Fitting a nanobody to a plant lipid-transfer protein

How does a binder hold a surface that mixes oily side chains with exposed backbone and a few polar groups? Burying the oily parts releases water, but polar groups buried with them need new partners. That is the problem posed by this site, a patch of helices and loops on a plant non-specific lipid-transfer protein. The structures here are computer models, and every effect on binding is an estimate that no experiment has checked.

Target: MAVTKLALVGSMMACMMITCSYGESTLTCEQVTVWLLPCIPYGIFGGNVSSLCCQGVYSLNAAYKNGDDRRGACQCIKDRAALIPGIDYNYVNEVPEKCGTKCPFKVYPSTNCSAVN

Starting nanobody: QVQLVESGGGLVQAGGSLRLSCAASGRTSGIINMGWFRQAQGKEREFVATINARDGSTYYTNSVKGRFTISRDDATNTVYLQMNSLKPEDTAIYYCAARVKDPDSTEENPVTKRYWGQGTQVTVSS

Folding the sequences together gives this model.
């Protein structure tokens, strides 16, 4: 009984280290933001989509593992775009197609990101 | 048509300051946003800062936050970029940009055009 308490603490520490290593694949809003920062000028001014913006889009698309990742990214983009003065959601939504990718979802202030597949 | 003319560029030592100006002329009543971009030699043009013409809201790229301030003279459609604590990596051609609502634009079919100035060189020596 006493041995199990010490082993449990050591096992929990080891599991947390191993789990943290394997669990670092979770898509975060900070990562979505970093990848899409180069796209912000297009979202405000339109014009040409930069190569750095498209690289960010490719990285984001490659990171999606399931629908929960797409729903999370939708909500992140919606929340972060609302903080950018002069953002044009039509420009924002043009970016995937202009980068030569399929547009997985559209983002507007009214979008229910929970319903994104 | 909107014309944009930048001024205020030059050579400055690291840690110094410059103030850029961008005067807009022509059909200025449709301006939605004005802003600054920069292009260093061999690099793509990158966003620096923007100001909304209606409510004065601002947005900055992270590398200039706390050092650069964008502002607007409401009466003259002139935008300024105050650049403090300049670093050699701020060396670039700085371009003024404006997003302008087309007269044919509607809420269902928004139409805007983008205009650029010719640019002004900023060189920060170490």
């Amino acid at each position: 009984m006493a041995v199990t308490k010490l082993a449990l603490v050591g096992s929990m520490m080891a599991c947390m280290m191993i789990t943290c290593s394997y669990g670092e694949s979770t898509l975060t809003c900070e990562q979505v933001t970093v990848w899409l920062l180069p796209c912000i000028p297009y979202g405000i001014f339109g014009g040409n989509v930069s190569s750095l913006c498209c690289q960010g889009v490719y990285s984001l698309n490659a990171a999606y593992k399931n629908g929960d990742d797409r729903r999370g990214a939708c909500q992140c983009i919606k929340d972060r775009a609302a903080l950018i003065p002069g953002i044009d959601y039509n420009y924002v939504n043009e970016v995937p197609e202009k980068c030569g990718t399929k547009c997985p979802f559209k983002v507007y202030p009214s979008t229910n990101c929970s319903a994104v597949n | 048509q909107v014309q944009l003319v930048e001024s205020g560029g030059g050579l400055v030592q690291a840690g110094g300051s410059l103030r850029l100006s961008c005067a807009a002329s022509g059909r200025t009543s449709g301006i939605i946003n004005m802003g600054w971009f920069r292009q260093a030699q061999g690099k793509e043009r990158e966003f620096v800062a923007t100001i909304n013409a209606r409510d004065g809201s601002t947005y900055y790229t992270n590398s200039v936050k706390g050092r650069f301030t964008i502002s607007r003279d409401d009466a003259t459609n002139t935008v300024y970029l105050q650049m403090n604590s300049l670093k050699p990596e701020d060396t670039a051609i700085y371009y003024c940009a404006a997003r302008v609502k087309d007269p044919d634009s509607t809420e269902e079919n928004p139409v805007t055009k983008r205009y650029w100035g010719q640019g002004t060189q900023v060189t920060v020596s170490s």

Numbering runs sequentially along each chain and follows no antibody scheme. Every substitution is in the nanobody, either in its framework or in its binding loops, CDR1 to CDR3. Each variant is made from and compared with the baseline, the best design so far.

What does G35M do? Gly35, in CDR1, only grazes the target's Phe45.

Prediction: A large loss, with no reliable model of the complex. Glycine has no side chain, so methionine probably demands room that is unavailable beside Phe45. The starting design remains the baseline.

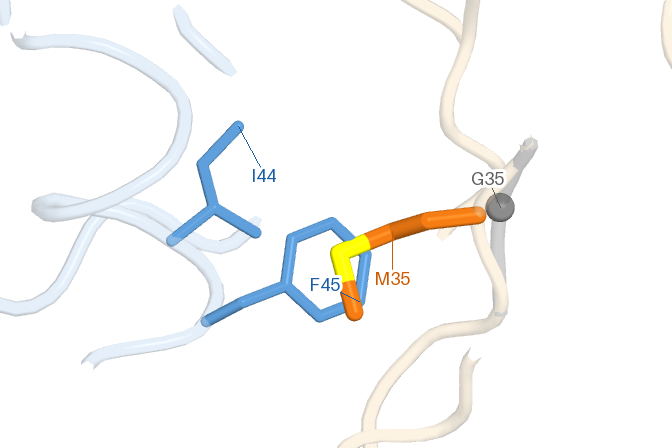
G35M laid onto the baseline pose near target Ile44 and Phe45, with the old residue gray, the new one orange and target residues blue, as in all close-ups. Throughout, dashed lines are the polar contacts of just the one model drawn; the discussion ignores those that don't recur across predictions.

Ser57, in CDR2, rests against the target's Pro85. How does S57R fare?

Prediction: Binding is essentially unchanged. Arginine keeps the Pro85 contact and finds no new partner, suggesting that its extra length and charge point toward solvent. It is not kept.

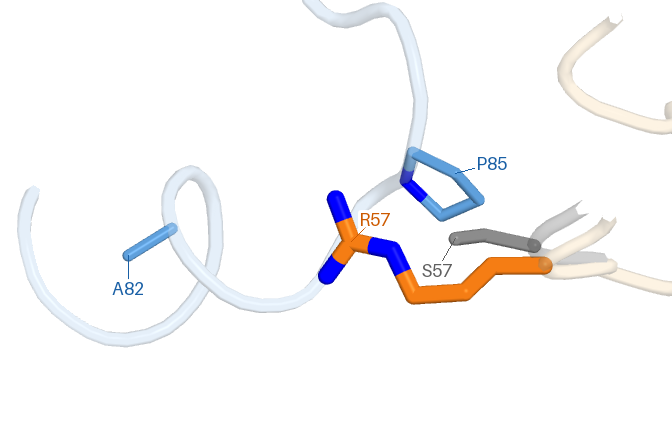
S57R with target Ala82 and Pro85.

What follows from N33L/Y59I/R99M/R114N? Asn33 in CDR1 touches the target's Ile44 and Phe45, and Tyr59 in CDR2 touches its Ile40. In CDR3, Arg99 lies against target Ile44 and Phe45, hydrogen-bonds to the Ile44 and Gly86 backbone, and forms a salt bridge with Asp88. Arg114 contacts target Phe45 and Gly47 and hydrogen-bonds to the Phe45 and Gly46 backbone.

Prediction: The effect is strongly negative, and no convincing pose emerges. Losing the hydrogen bonds of both arginines is a plausible cause, but the four substitutions cannot be judged separately. The set is dropped.

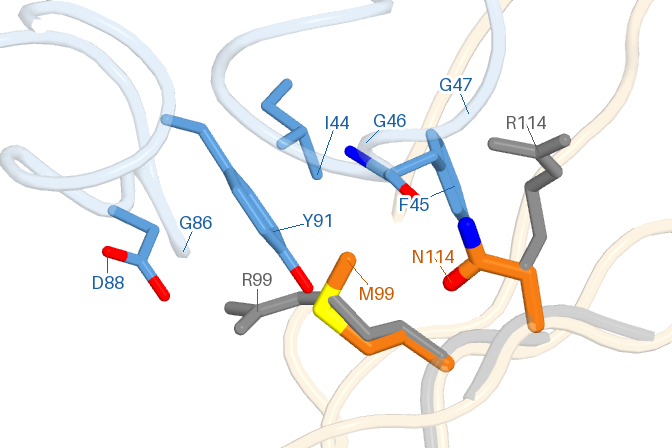
R99M and R114N laid onto the baseline pose near target Ile44 to Gly47, Gly86, Asp88 and Tyr91.

Ala97, at the base of CDR3, touches the target's Phe45. What is the effect of A97I?

Prediction: A gain, and this variant becomes the baseline. Isoleucine still meets Phe45, and its larger hydrocarbon surface probably fits the ring more snugly. Nearby, Arg99 gains contact with target Tyr91, while the nanobody's Phe47 loses contact with Phe45 and Arg114 gives up its hydrogen bond to Gly46.

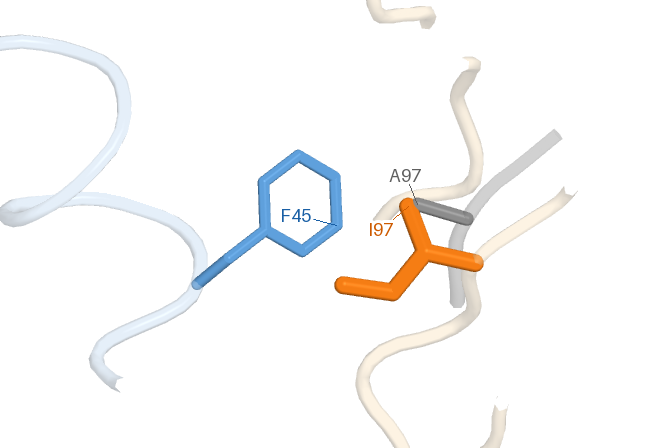
A97I with target Phe45.

How does the design respond to N52K? Asn52, in CDR2, lies against the target's Pro85.

Prediction: Binding is stronger, so Lys52 joins Ile97 in the baseline. Lysine also contacts Pro85, which the nanobody's Tyr59 now reaches and its Asp55 leaves. No salt bridge to the target appears, so the benefit may come from lysine's methylene chain and better packing around the proline.

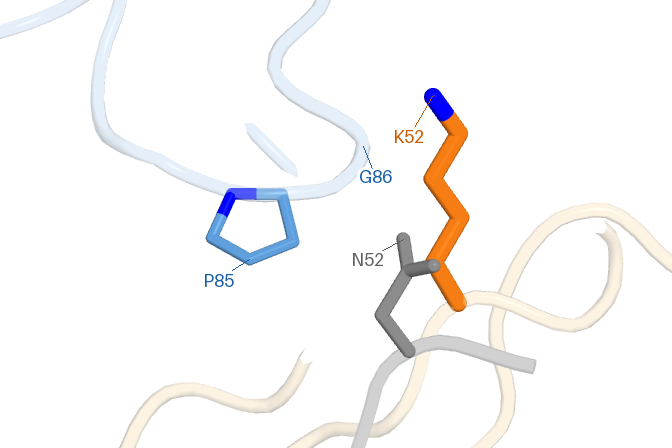
N52K with target Pro85 and Gly86.

What about R99Y? Arg99, in CDR3, bonds to the target's Ile44 and Gly86 backbone, pairs with Asp88, and touches Ile44, Phe45 and Tyr91.

Prediction: Binding is much weaker, and the complex cannot be modeled with confidence. A rigid, neutral ring is probably a poor replacement for a flexible chain whose positive tip reaches backbone carbonyls. Arg99 stays.

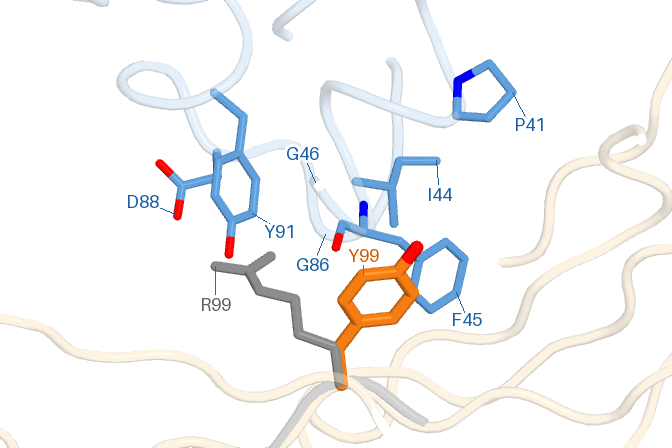
R99Y laid onto the baseline pose near target Ile44, Phe45, Gly86, Asp88 and Tyr91.

Thr50, in CDR2, sits against the target's Phe45. What does T50V change?

Prediction: The effect is negative, and Thr50 is retained. Valine touches both Ile44 and Phe45, while the nanobody's Asn33 loses its Ile44 contact. Valine is nearly the same shape as threonine, so the missing hydroxyl may help organize neighboring side chains, though the contacts do not establish this.

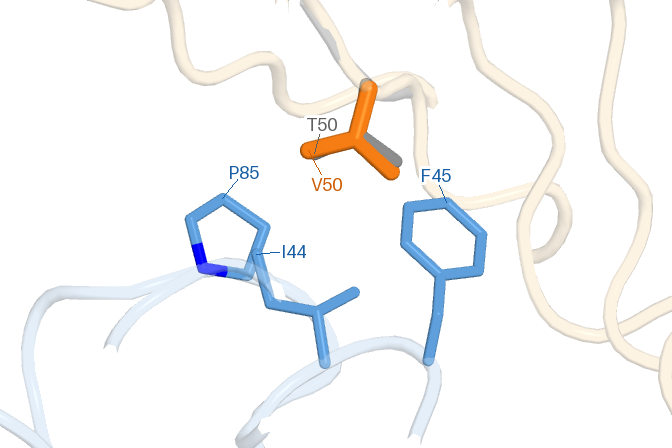
T50V with target Ile44, Phe45 and Pro85.

How does Y59R compare with the baseline? Tyr59, in CDR2, spans the target's Ile40 and Pro85.

Prediction: A large loss, so tyrosine stays. Arginine reaches the same residues, which shows that a contact alone says little about its quality. A broad ring probably covers this nonpolar patch better than a flexible chain carrying a charge that is costly to remove from water.

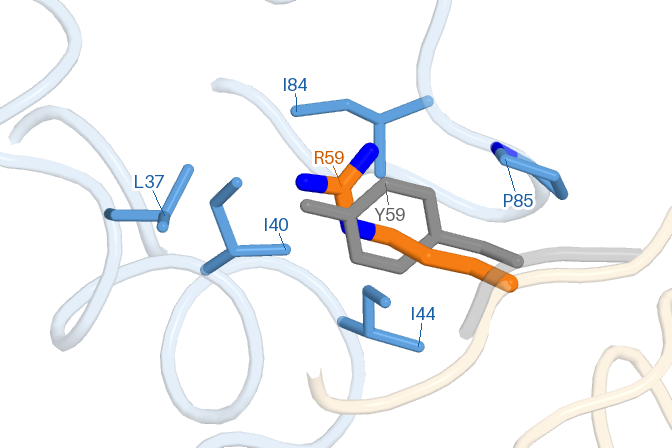
Y59R with target Leu37, Ile40, Ile44, Ile84 and Pro85.

Glu107, in CDR3, has no lasting contact with the target. What comes of E107Y?

Prediction: There is no appreciable change in binding, and the baseline stands. Tyrosine makes no stable contact either, so the position probably lies too far away for its chemistry to matter much.

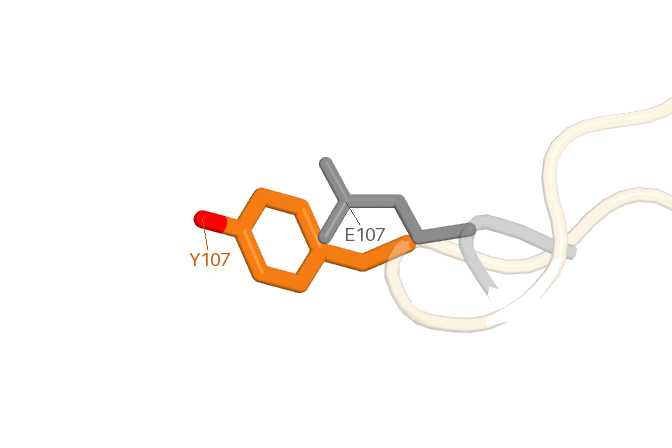
E107Y, with no target residue close enough to be drawn.

What is the combined effect of G30S/I32L/S57T/P110Y? Gly30 and Ile32 in CDR1 make no regular target contact, Ser57 in CDR2 meets target Pro85, and Pro110 in CDR3 brushes target Asn90.

Prediction: Binding is reduced, and the set is discarded. Ser30 and Leu32 remain out of contact, Thr57 keeps Pro85, and Tyr110 just reaches target Asp88. These contacts do not explain the loss, although replacing a glycine and a proline could alter the loops' preferred shapes.

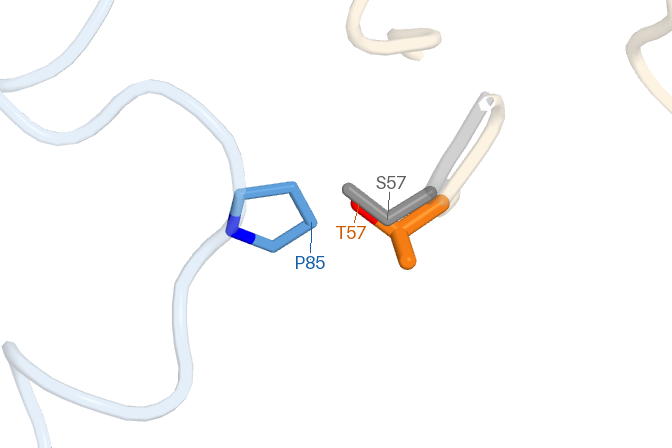
S57T with target Pro85.

How does S57T/P110A/T112A/R114G fare? Ser57 touches the target's Pro85. In CDR3, Pro110 grazes target Asn90, Thr112 hydrogen-bonds to Tyr91, and Arg114 lies against Phe45 and Gly46.

Prediction: A large loss, without a trustworthy pose. Ala112 lacks a hydroxyl to offer Tyr91, and Gly114 has no side chain to cover Phe45. Either could contribute, as could a looser CDR3, but no cause is isolated. The baseline holds.

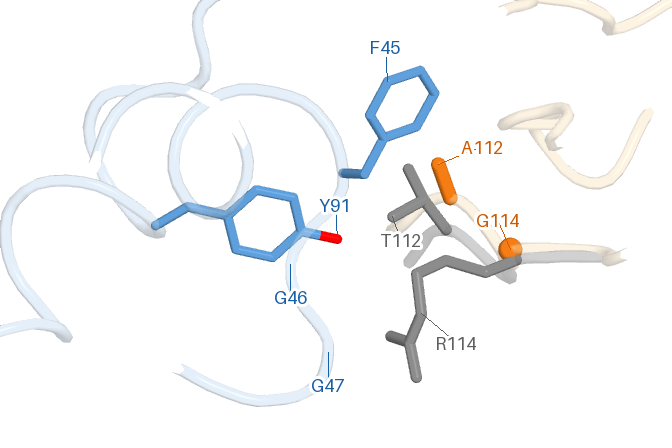
R114G and T112A laid onto the baseline pose near target Phe45, Gly46, Gly47 and Tyr91.

What happens with S57M/Y59W/T112S/R114K? In CDR2, Ser57 meets target Pro85, and Tyr59 meets Ile40 and Pro85. In CDR3, Thr112 bonds to target Tyr91, and Arg114 touches Phe45 and Gly46.

Prediction: Binding is sharply reduced, and none of the four is adopted. Met57 keeps Pro85, Trp59 adds target Ile84, and Lys114 bonds to the Phe45 backbone but loses arginine's packing. Ser112 only skims Asp88 and Tyr91. The bulkier CDR2 residues may shift the fit, or the lost CDR3 contacts may outweigh the additions.

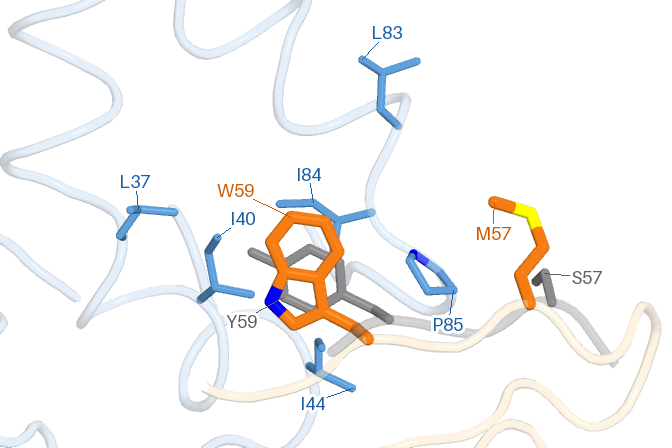
Y59W and S57M with target Leu37, Ile40, Ile44, Leu83, Ile84 and Pro85.

What does M34V/A53V/A98S/T112S do? Met34 in CDR1 grazes the target's Phe45. Ala53 in CDR2 and Ala98 in CDR3 have no persistent target contact, and Thr112 hydrogen-bonds to target Tyr91.

Prediction: The effect is positive, and all four enter the baseline alongside Lys52 and Ile97. Val34 and Ser98 lightly touch Phe45, and Val53 stays clear of the target. Ser112 holds the Tyr91 hydrogen bond here, so its loss in the previous variant probably reflects the accompanying changes. The gain may come from subtle loop adjustments, but the contacts offer little explanation and no single substitution can be credited.

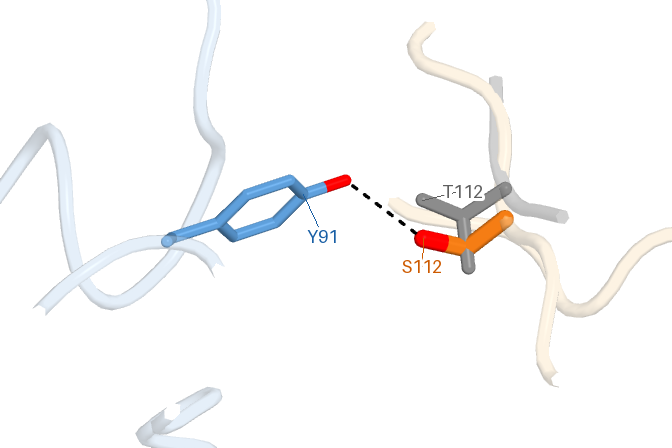
T112S with target Tyr91.

Arg99 now touches the target's Phe45, Asp88 and Tyr91, with its backbone hydrogen bonds and Asp88 salt bridge in place. What is the effect of R99K?

Prediction: Binding is about the same, and arginine is kept. Lysine bonds to the Ile44 and Gly86 backbone and lies against Ile44 and Phe45, but forms no salt bridge. This suggests that a positive donor reaching the backbone matters more than direct pairing with Asp88.

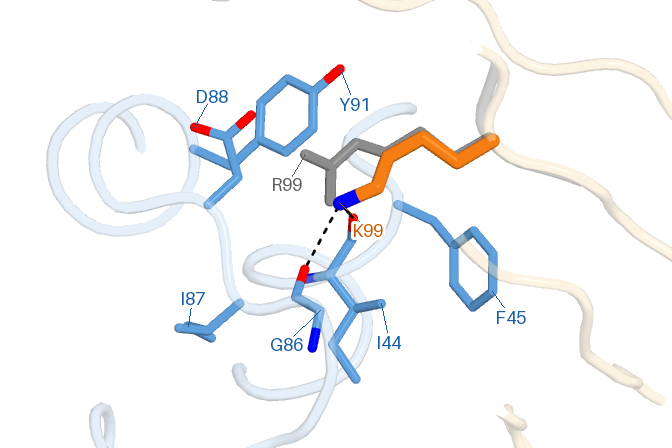
R99K with target Ile44, Phe45, Gly86, Ile87, Asp88 and Tyr91.

What follows from V34M/K52N/I97A/S98A, which restores four starting residues? Lys52 contacts the target's Pro85, Ile97 rests on its Phe45, and Val34 and Ser98 brush the same ring.

Prediction: Binding is much weaker, so the baseline is unaltered. The restored residues touch the same partners, and Arg99 regains target Ile44, but Tyr59 loses Ile84 and Pro85. The loss agrees with the separate predicted gains from A97I and N52K, while leaving the contributions of positions 34 and 98 unresolved.

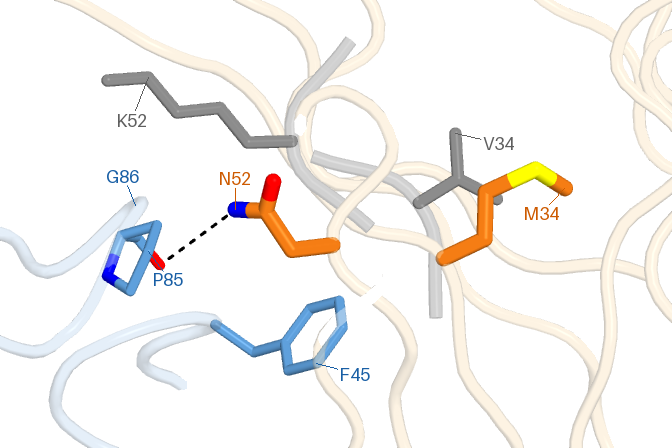
K52N and V34M with target Phe45, Pro85 and Gly86.

How does the design respond to T50V/Y59V/S98R/S112N? Thr50 contacts target Phe45, Tyr59 covers Ile40, Ile84 and Pro85, Ser98 grazes Phe45, and Ser112 bonds to Tyr91.

Prediction: The effect is strongly negative, with no dependable pose, and the set is dropped. T50V is already unfavorable alone. Val59 may also be too short to span tyrosine's patch, and Arg98 may crowd the base of CDR3, but their shares are unknown.

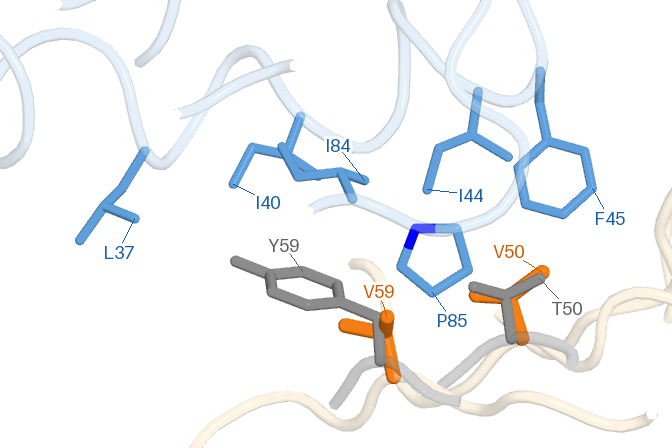
Y59V and T50V laid onto the baseline pose near target Leu37, Ile40, Ile44, Phe45, Ile84 and Pro85.

What does R99I do? Arg99 links the target's Ile44 and Gly86 backbone with Asp88 and also touches Phe45 and Tyr91.

Prediction: A large loss, and Arg99 remains. Isoleucine keeps only the Phe45 contact. The nanobody's Phe47 regains that ring, but Asn33 loses it, and Tyr59 loses target Ile84. Taken with the tyrosine and lysine results, this implies that hydrophobic packing cannot replace a long, positive hydrogen-bond donor here.

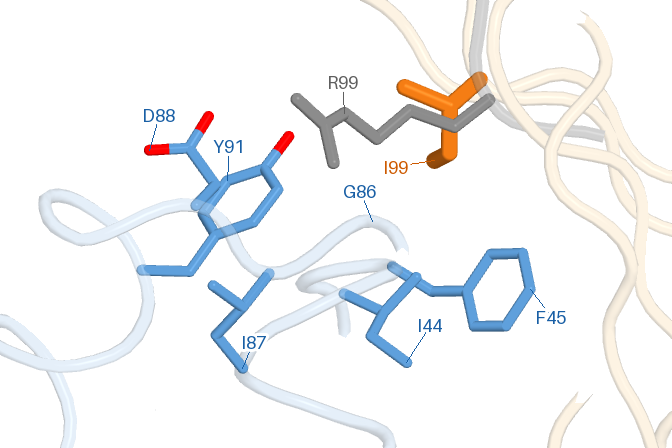
R99I with target Ile44, Phe45, Gly86, Ile87, Asp88 and Tyr91.

How does G35M fare on the present baseline? Gly35, in CDR1, is still in faint contact with the target's Phe45.

Prediction: Binding is greatly reduced, again with no credible pose, and glycine stays. The same outcome in two backgrounds supports the inference that this position has no room for a long side chain.

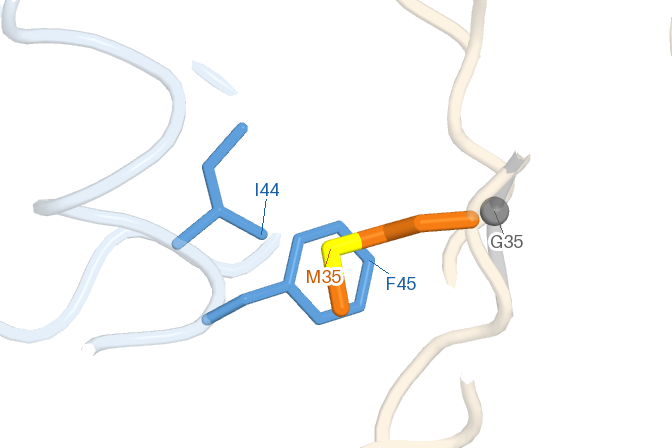
G35M laid onto the baseline pose near target Ile44 and Phe45.

The best design overall carries M34V/N52K/A53V/A97I/A98S/T112S. Its interface is modeled with confidence, and its predicted binding is much stronger than that of the starting nanobody.

Final nanobody: QVQLVESGGGLVQAGGSLRLSCAASGRTSGIINVGWFRQAQGKEREFVATIKVRDGSTYYTNSVKGRFTISRDDATNTVYLQMNSLKPEDTAIYYCISRVKDPDSTEENPVSKRYWGQGTQVTVSS

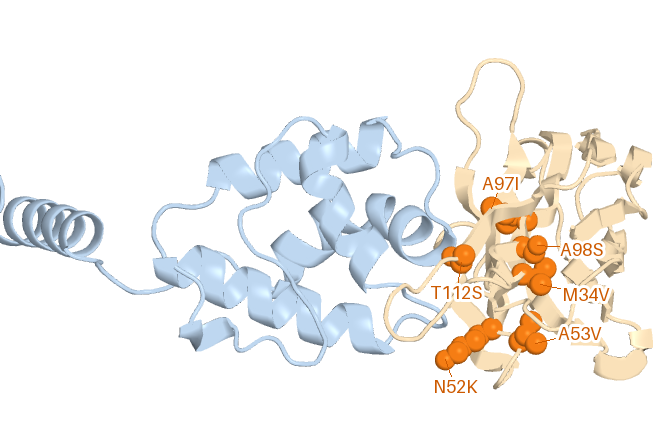
The whole final complex, with the target pale blue, the nanobody pale orange and side chains that differ from the start as orange spheres.

What, then, does this target want? The predictions favor a close fit around its Phe45, which is enclosed by the nanobody's Asn33, Phe37, Thr50, Ile97, Arg99 and Arg114. Isoleucine is preferred to alanine at 97, threonine to valine at 50, and glycine to methionine at 35. On the target's neighboring nonpolar patch, they favor Tyr59 across Ile40, Ile84 and Pro85, with Lys52 beside the proline.

Among the polar contacts, the clearest preference is for arginine or lysine at 99, bonding to the target's Ile44 and Gly86 backbone. The best model also has a small hydroxyl side chain at 112 bonded to target Tyr91, and Arg114 bonded to the Phe45 backbone, though neither position is varied alone. In the framework, which is never varied, Phe37 and Phe47 meet target Pro41 and Glu44 bonds to target Ser51.

The predictions argue against bulk at 35, an uncharged residue at 99 and arginine at 59, and show little to gain from arginine at 57 or tyrosine at 107. They favor added hydrocarbon where it fits, provided the target's exposed backbone keeps its hydrogen-bond partners.